Q: The target is Copper resistance protein B, from Acinetobacter; the sequence may be one domain of it.
Target sequence: MQQCLISDFWDAQIGARYRSEKVELNDHRKDTEENVDAVIGLHGMAPYFFETDAYLYAGEDNYAGFSLETERDFLITQKLIIQPYLELDAIFSDDSKYAKKTGLSSATAGFETRYEISKKIMPYIDIAYEYSKGNDETSWQIESNSEKGWLYGAGVRFRF
Starting binder: GSYTEVFVIGPEDQADVAKTFGDAVFNALAENVDPKNVVVVNVFRKDGDDYVPVSQSVFGDDDDDDDAERLVRRARRRARRALRRLR

Structure prediction before any mutation:
């Protein structure tokens, strides 16, 4: 991907995205749908020092979409960090076999809390609320309902 | 839903060591964590000023592809954010 500096706070980006999705055919066999999208986007610093990425996608089967991601680290102590974050995805059109519904396709808001035991090891937890609009009805799939709920995670980052 | 995640970030010249460590962690988690808790282990290596993926291992309900695939996509986004913060 190529990147060009537009301003002190924003960079432009261009590239490609590969997507691979498993699908169930009408005869109950599974298949994989693979797509490549052209991507343009902006990366920079939004108000209140939130690091933000916004992307536009265009791909096969009349796919057009948008994504927004934003996050910021808050140092509670020198070793305890809380990162609120927000992720949004919207689809303007999608004519693929397993198209998702247009509009706000998904949204996730949450925070990751991590503790820096050392530069080499950093445990963390993640608590988030997520929304998904669901899949559209096509010749290959039935329409699905929207889903929302809490997501809980725990992890560790190891760095050599 | 719930998940367990490990990031392994190795130096440029030790991708095989980082992958071996990641595989060992993955096997231990897969043997000890309830399959309802999706386990993801991501291994990256340094490549100049960037970080590139080496491997990704996922354990969970394999027959529930939609939930696992969604968690993997979220894990990739989280990895990108984490790698951006490495300096």
């Amino acid at each position: 991907m190529q990147q060009c500096l537009i301003s002190d706070f924003w960079d432009a980006q261009i590239g490609a995205r590969y997507r691979s999705e498993k699908v169930e055919l009408n005869d109950h066999r599974k298949d994989t749908e693979e797509n490549v999208d052209a991507v343009i986007g902006l990366h920079g610093m939004a108000p209140y020092f939130f690091e933000t990425d916004a992307y536009l996608y265009a791909g096969e089967d009349n796919y057009a979409g948008f994504s927004l991601e934003t996050e910021r680290d808050f140092l509670i102590t020198q070793k305890l960090i809380i990162q609120p974050y927000l992720e949004l995805d919207a689809i303007f059109s999608d004519d693929s076999k397993y198209a998702k519904k247009t509009g706000l396709s998904s949204a996730t808001a949450g925070f990751e809390t991590r503790y820096e035991i050392s530069k080499k090891i950093m445990p963390y937890i993640d608590i988030a609320y997520e929304y998904s609009k669901g899949n559209d009805e096509t010749s290959w799939q039935i329409e699905s309902n929207s889903e929302k709920g809490w997501l809980y995670g725990a992890g560790v980052r190891f760095r050599f | 839903g719930s998940y367990t995640e490990v990031f392994v970030i190795g130096p440029e010249d030790q991708a095989d060591v980082a992958k071996t460590f990641g595989d060992a962690v993955f096997n231990a988690l897969a043997e000890n964590v309830d399959p309802k808790n999706v386990v993801v282990v991501n291994v990256f290596r340094k490549d100049g000023d960037d970080y590139v993926p080496v491997s990704q291992s996922v354990f969970g309900d394999d027959d529930d592809d939609d939930d696992a695939e969604r968690l993997v996509r979220r894990a990739r986004r989280r990895a990108r954010r984490a790698l951006r913060r490495l300096r």
All structures and binding outcomes discussed here are inferred by computation; none has been observed in an experiment. The first mutation is A18->K. A18 sits in the binder's first helix, packed against the target's F160. Does the binder attach to the target better than before?

A: No, it is predicted to attach far less well, so the starting design remains the reference. The model finds no placement for K18 that it can trust, so there are no new contacts to read. A likely reason is size and charge: alanine is small and nonpolar beside an aromatic ring, whereas lysine brings a long, charged chain to the same spot.

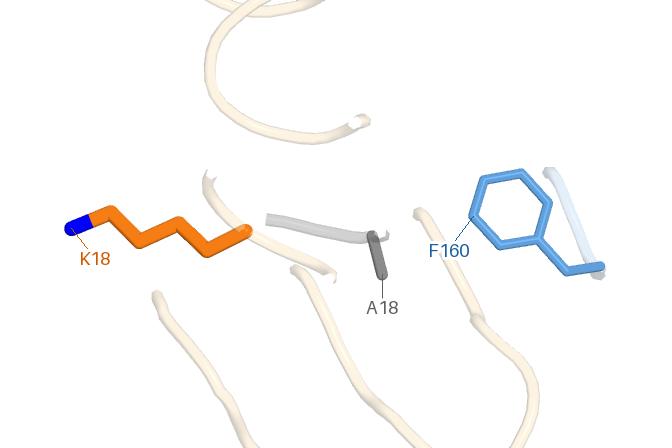
Close-up of A18->K laid onto the earlier design's pose, with the old side chain gray, the new one orange and the target's F160 blue. Throughout, dashed lines are the polar contacts of just the one model drawn; a bond that most other predictions lack is treated as absent in the text.

Q: Next is R81->K, in the binder's second helix. R81 packs on the target's E71 and forms a salt bridge with its E87. What's the binding verdict?

A: Indifferent: no real change is predicted, and the reference stays as it is. K81 gives up E87 but forms salt bridges with the target's D53, E69 and E71, packing on the last two. Lysine keeps the positive charge, which is probably what matters most beside so many acidic residues.

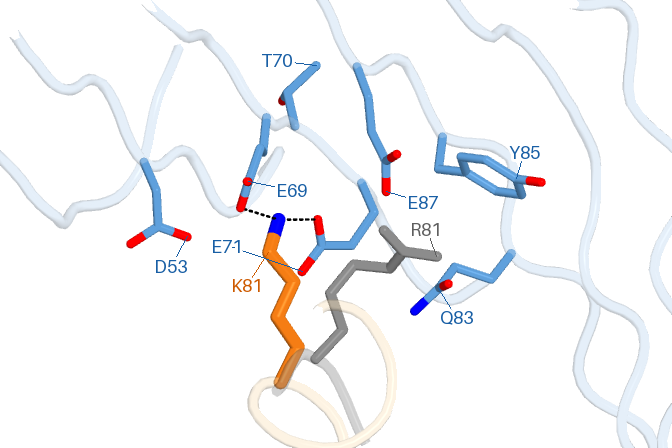
Close-up of R81->K beside the target's D53, E69, E71 and E87.

Q: Now R84->K, further along the same helix. R84 packs on the target's H43 and E51 and makes salt bridges with E51, D53 and E71. Keep, cut, or indifferent?

A: Indifferent; predicted binding is flat, and R84 stays in the reference. K84 holds only the salt bridge with the target's D53 and adds an H-bond to Y55. Fewer contacts at no predicted cost suggest that the interface doesn't lean heavily on this side chain, perhaps because other positive residues of the helix face the same acidic patch.

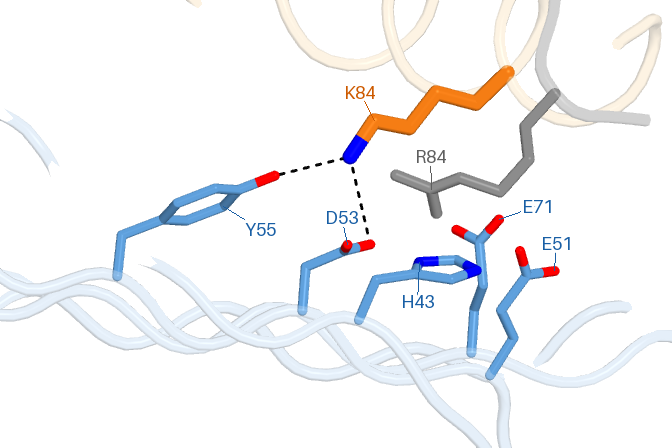
Close-up of R84->K near the target's H43, E51, D53, Y55 and E71.

Q: Y3->L moves to the binder's first strand. Y3's side chain H-bonds to the target's D126 and packs around D126, L151, Y152 and G153, while its backbone pairs with Y152 and A154. Is this a favourable change for binding the target?

A: No, it is predicted to be unfavourable, and Y3 stays. L3 keeps the backbone H-bonds to the target's Y152 and A154, but the side-chain contacts are gone. Nearby, the binder's G1 also loses its backbone pairing with W150 and Y152. Leucine is nonpolar and has no ring, so it can replace neither the H-bond to D126 nor the aromatic packing, which probably accounts for the loss.

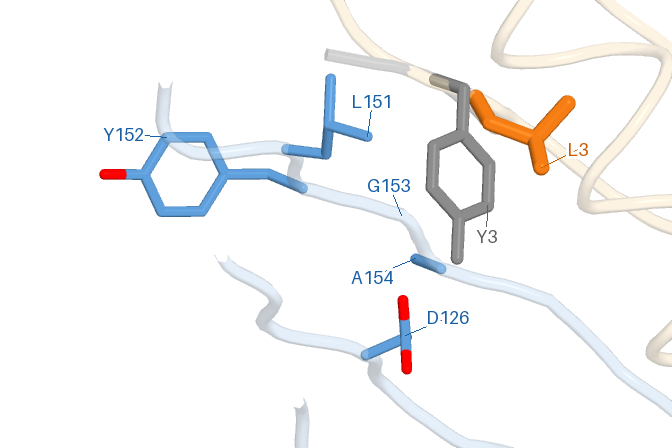
Close-up of Y3->L beside the target's D126, L151, Y152, G153 and A154.

Q: Back in the second helix, R78->H. R78 forms salt bridges with the target's E112 and D126 and packs on Y124. Would this variant give a better binder than the reference?

A: No, an equivalent binder, by prediction; the reference is unchanged. H78 H-bonds to the target's E112 and packs on E112 and Y124, while the link to D126 disappears. Histidine is polar and aromatic, so it can plausibly cover part of what arginine does here.

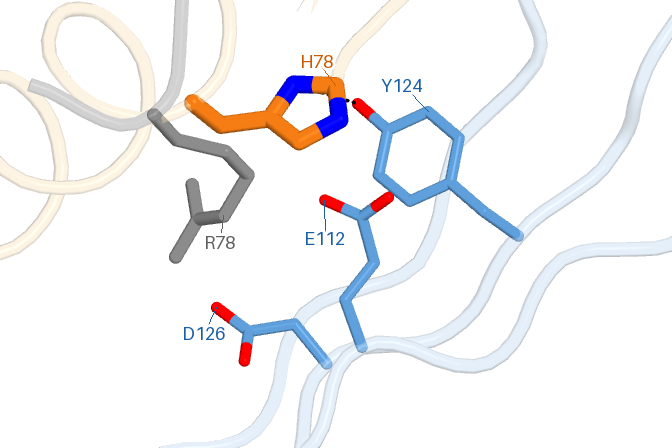
Close-up of R78->H near the target's E112, Y124 and D126.

Q: Y3->Q returns to the first strand. The reference still has Y3, with its H-bond to the target's D126, its packing on D126, L151, Y152 and G153, and its backbone pairing with Y152 and A154. Does glutamine make the binder attach better?

A: No, it is predicted to attach less well, so Y3 is kept. Q3 retains the backbone H-bonds to the target's Y152 and A154, but its side chain makes no steady contact. Glutamine is polar, unlike leucine, yet it too lacks an aromatic ring. Polarity alone therefore doesn't seem to be enough at this position.

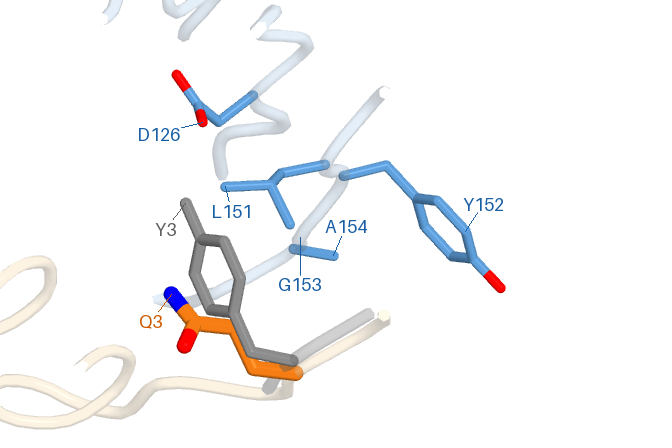
Close-up of Y3->Q beside the target's D126, L151, Y152, G153 and A154.

Q: What's the binding verdict on R70->K? R70, in the second helix, forms salt bridges with the target's E130 and E147.

A: Indifferent: predicted binding shows no real change, and R70 remains. K70 is left with only a marginal touch on the target's E130, and the E147 contact is gone. Since losing both salt bridges costs nothing noticeable in the prediction, they probably contribute little.

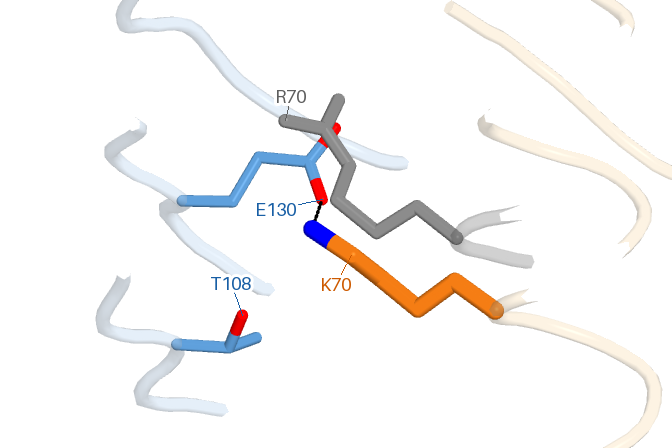
Close-up of R70->K, with the old binder laid onto the new pose, near the target's T108 and E130.

Q: R84->H tests position 84 again. As before, the reference's R84 packs on the target's H43 and E51 and makes salt bridges with E51, D53 and E71. Keep, cut, or indifferent?

A: Indifferent; binding is predicted to be flat, and the reference keeps R84. H84 makes a single H-bond to the target's E51. Like the lysine variant, this one trades several contacts for few without a predicted penalty, so the position again looks tolerant.

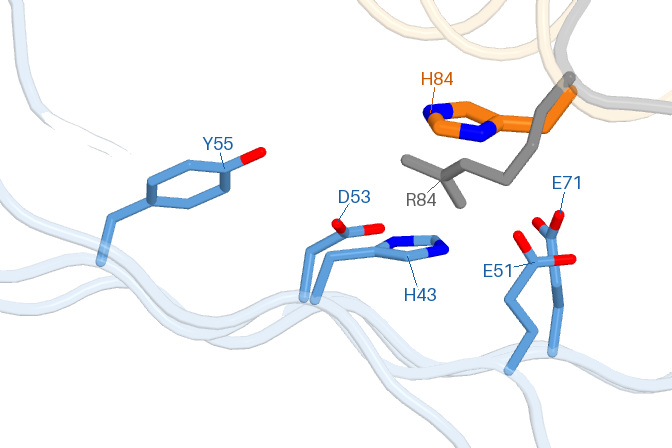
Close-up of R84->H near the target's H43, E51, D53, Y55 and E71.

Q: D66->E lies near the start of the second helix. D66 has no steady contact with the target in the reference. Is the mutation favourable?

A: Neutral, neither favourable nor harmful in the prediction, and D66 stays. E66 comes close to the target's E147, which has the same negative charge. That is no attraction, but any repulsion is probably minor at a position with so little contact.

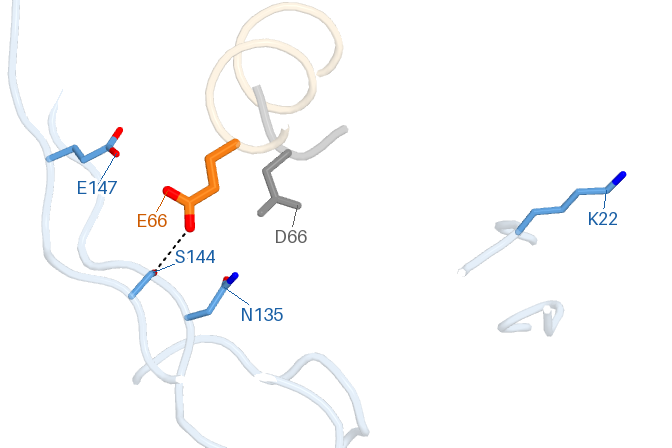
Close-up of D66->E near the target's K22, N135, S144 and E147.

Q: F7->T is in the first strand. F7 pairs through its backbone with the target's V156 and F158, and its side chain packs on R157. Would this variant give a better binder than the reference?

A: Yes, a better binder is predicted, and T7 is carried forward in the new reference. T7 makes the same listed contacts as F7: backbone H-bonds to the target's V156 and F158, and packing on R157. Elsewhere the binder's R78 shifts, gaining E71 and Q83 and losing D126. The contacts at position 7 therefore don't explain the gain. One tentative inference is that a smaller, more polar side chain suits the charged R157 better than a large nonpolar ring.

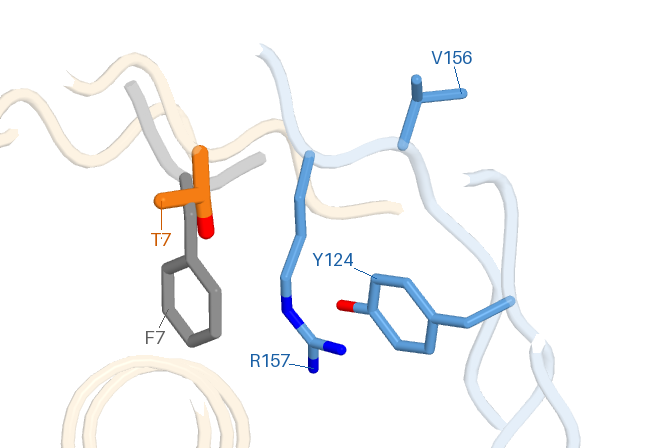
Close-up of F7->T beside the target's Y124, V156 and R157.

Q: With T7 in the reference, consider P11->D, in the loop after the first strand. P11 only grazes the target's F160. Does the binder attach better?

A: No, about as before, according to the prediction, so P11 stays. D11 also just grazes the target's F160, although the binder's V17 now packs on that ring. With so little contact before or after, the identity of this loop residue probably matters little.

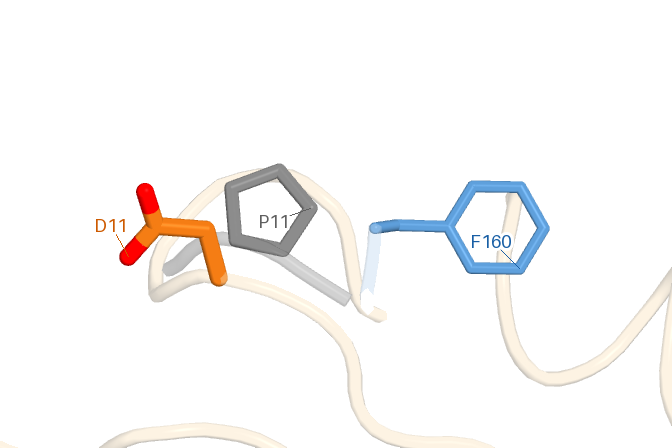
Close-up of P11->D near the target's F160.

Q: D66->R reverses the charge at position 66. In the current reference, D66 forms a salt bridge with the target's K30. What's the binding verdict?

A: Indifferent: no real change is predicted, and D66 is retained. R66 loses the link to K30 and has only slight contact with the target's E24 and N135. Even a reversed charge is tolerated, which suggests that the K30 salt bridge carries little weight.

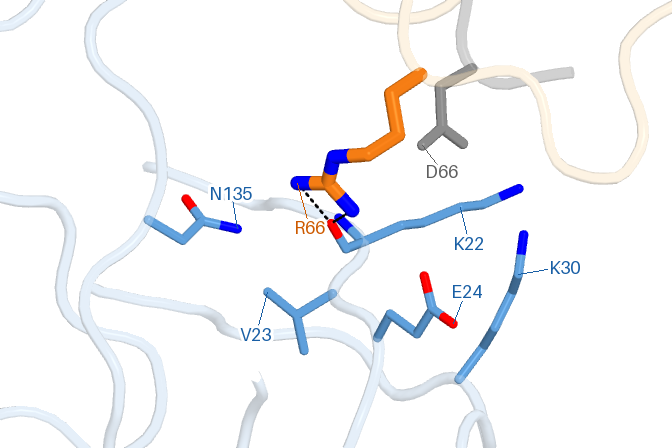
Close-up of D66->R near the target's K22, V23, E24, K30 and N135.

Q: D66->E comes round again, this time on the reference with T7, where D66 has its salt bridge with the target's K30. Keep, cut, or indifferent?

A: Indifferent; predicted binding is flat once more, and D66 stays. E66 has no steady contact with the target, despite keeping the negative charge. The result agrees with the other variants here: position 66 seems to lie at the margin of the interface.

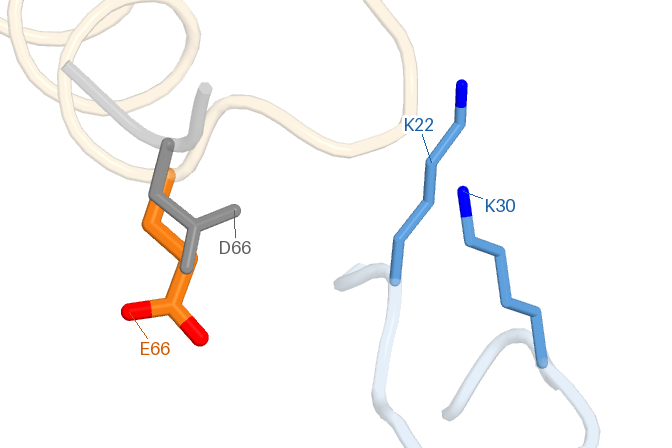
Close-up of D66->E near the target's K22 and K30.

Q: R85->F is near the end of the second helix. R85 forms salt bridges with the target's E51, E71 and D73 and packs on D73, but it also sits close to the like-charged R114. Is phenylalanine a favourable change?

A: Neutral, neither favourable nor harmful by prediction; R85 remains. F85 packs on the target's E71 and D73 without any salt bridge. Removing the charge gives up attraction to the acidic residues but also ends the repulsion from R114, and the two effects may roughly cancel.

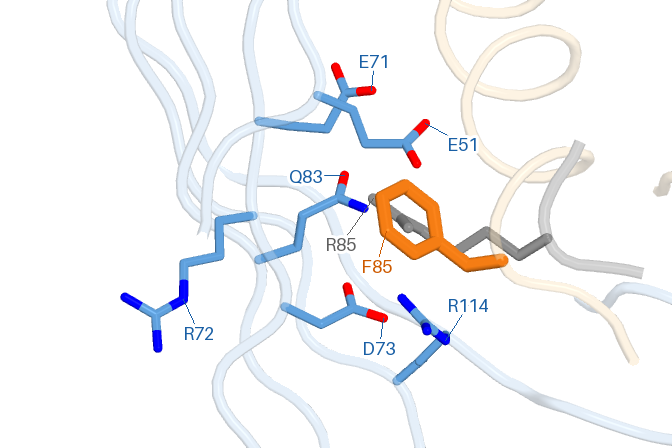
Close-up of R85->F near the target's E51, E71, D73 and R114.

Q: Y3->K puts a positive charge at position 3. Y3 still H-bonds to the target's D126, packs on D126, Y152 and G153, and pairs through its backbone with Y152 and A154. Would this variant give a better binder than the reference?

A: No, a far worse binder is predicted, and Y3 is kept. The model offers no trustworthy placement, so the new contacts can't be described. Lysine's charge is opposite to that of D126, yet this doesn't rescue the variant. As with leucine and glutamine, the missing aromatic ring is a plausible part of the reason.

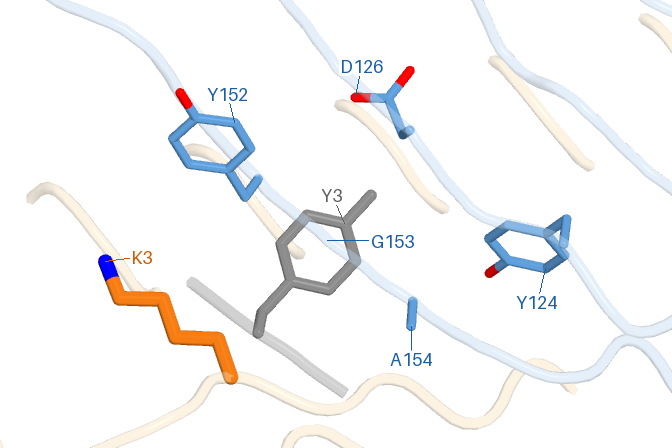
Close-up of Y3->K beside the target's Y124, D126, Y152, G153 and A154.

Q: R84->S takes away both the length and the charge at position 84. In this reference, R84 H-bonds to the target's H43 and forms salt bridges with E51 and D53. Does the binder attach better?

A: No, about as before, in the prediction, and R84 stays. S84 has no steady contact with the target at all. Lysine, histidine and serine all come out level with arginine, so this side chain is probably dispensable while its positive neighbours remain.

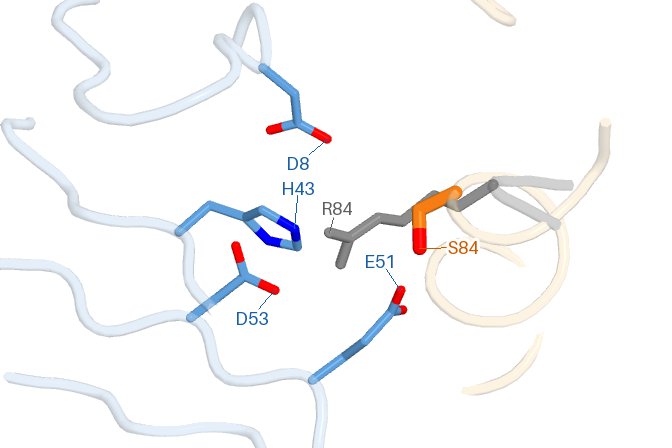
Close-up of R84->S near the target's D8, H43, E51 and D53.

Q: E5->P goes into the middle of the first strand. E5's side chain H-bonds to the target's Y124, and its backbone pairs with A154 and V156. What's the binding verdict?

A: Favorable: stronger binding is predicted, and P5 joins T7 in the new reference. P5 packs on the target's Y124 and G155 and keeps the backbone H-bond to V156, while the one to A154 is lost. Nearby, the binder's V6 gains packing on V156. Nonpolar packing against the aromatic Y124 may be worth more here than glutamate's polar contact.

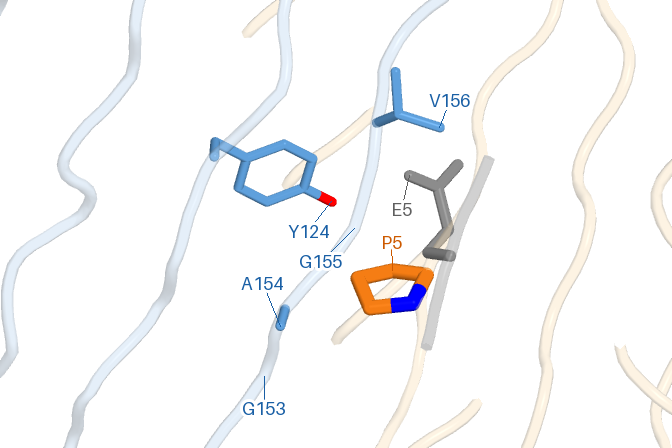
Close-up of E5->P beside the target's Y124, G153, A154, G155 and V156.

Q: On the reference with T7 and P5, try R74->H in the second helix. R74 H-bonds to the target's Y85, packs on Y85 and L151, and forms salt bridges with E87 and D126. Keep, cut, or indifferent?

A: Keep; binding is predicted to improve, and H74 enters the reference. H74 still H-bonds to the target's Y85 and packs on Y85 and L151, and it now H-bonds to D126, while the E87 contact goes. Histidine's compact ring is both polar and aromatic, which plausibly suits a site that offers an aromatic residue, a nonpolar one and an acid.

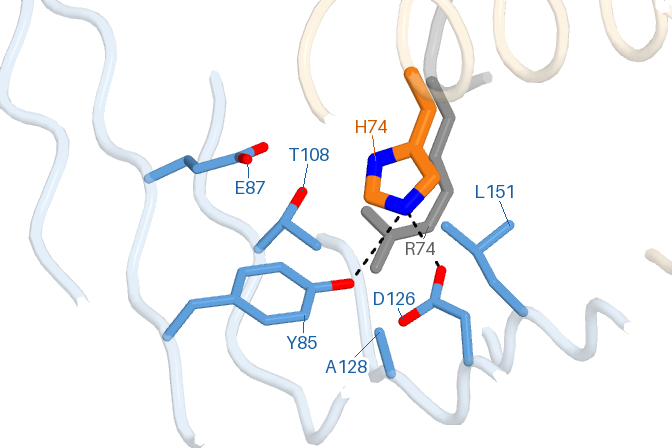
Close-up of R74->H near the target's Y85, E87, D126 and L151.

Q: Which design stands as the overall best?

A: The last reference, which combines F7->T/E5->P/R74->H. It is predicted to bind far better than the starting design, and its modelled interface is confident.
Final binder: GSYTPVTVIGPEDQADVAKTFGDAVFNALAENVDPKNVVVVNVFRKDGDDYVPVSQSVFGDDDDDDDAERLVRHARRRARRALRRLR

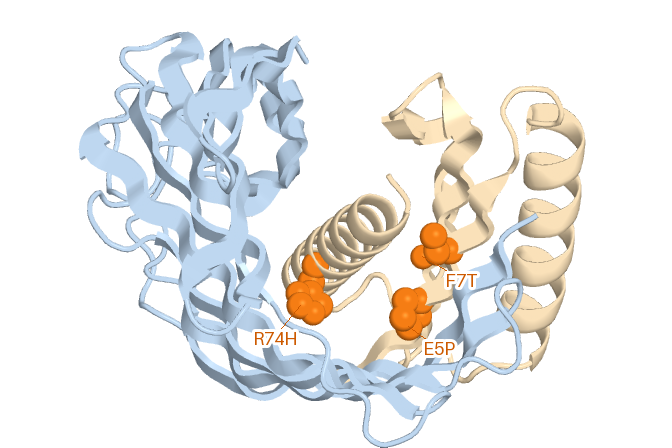
The whole final complex, with the target pale blue, the binder pale orange, and the side chains changed by F7->T, E5->P and R74->H shown as orange spheres.

Q: What does this target want from a binder?

A: The predictions favor a strand that pairs with the target's edge from W150 to F160, backed by a helix rich in positive charge over its acidic residues.

Along the strand, position 3 is the most demanding one tested. They favor tyrosine, which combines a ring with an H-bond to the target's D126; leucine and glutamine are predicted to be worse, and lysine far worse. At position 5 they favor proline, packed on Y124 and G155, over glutamate. At position 7 they favor threonine over phenylalanine, though the contacts don't show why.

In the first helix, position 18 favors small, nonpolar alanine against F160, and lysine there is best avoided. The binder's F21 packs on F158 and F160 too, but no variant tests it.

In the second helix, histidine is favored over arginine at position 74, where it meets Y85, L151 and D126. Elsewhere the positive charge looks shared. Single changes at 70, 78, 81, 84 and 85 are all predicted to be neutral, but that doesn't show that several could be changed together. R77, which bridges the target's E69, E87 and D89, is untested. Positions 11 and 66 appear marginal, so the predictions favor spending design effort on 3, 5, 7, 18 and 74 first.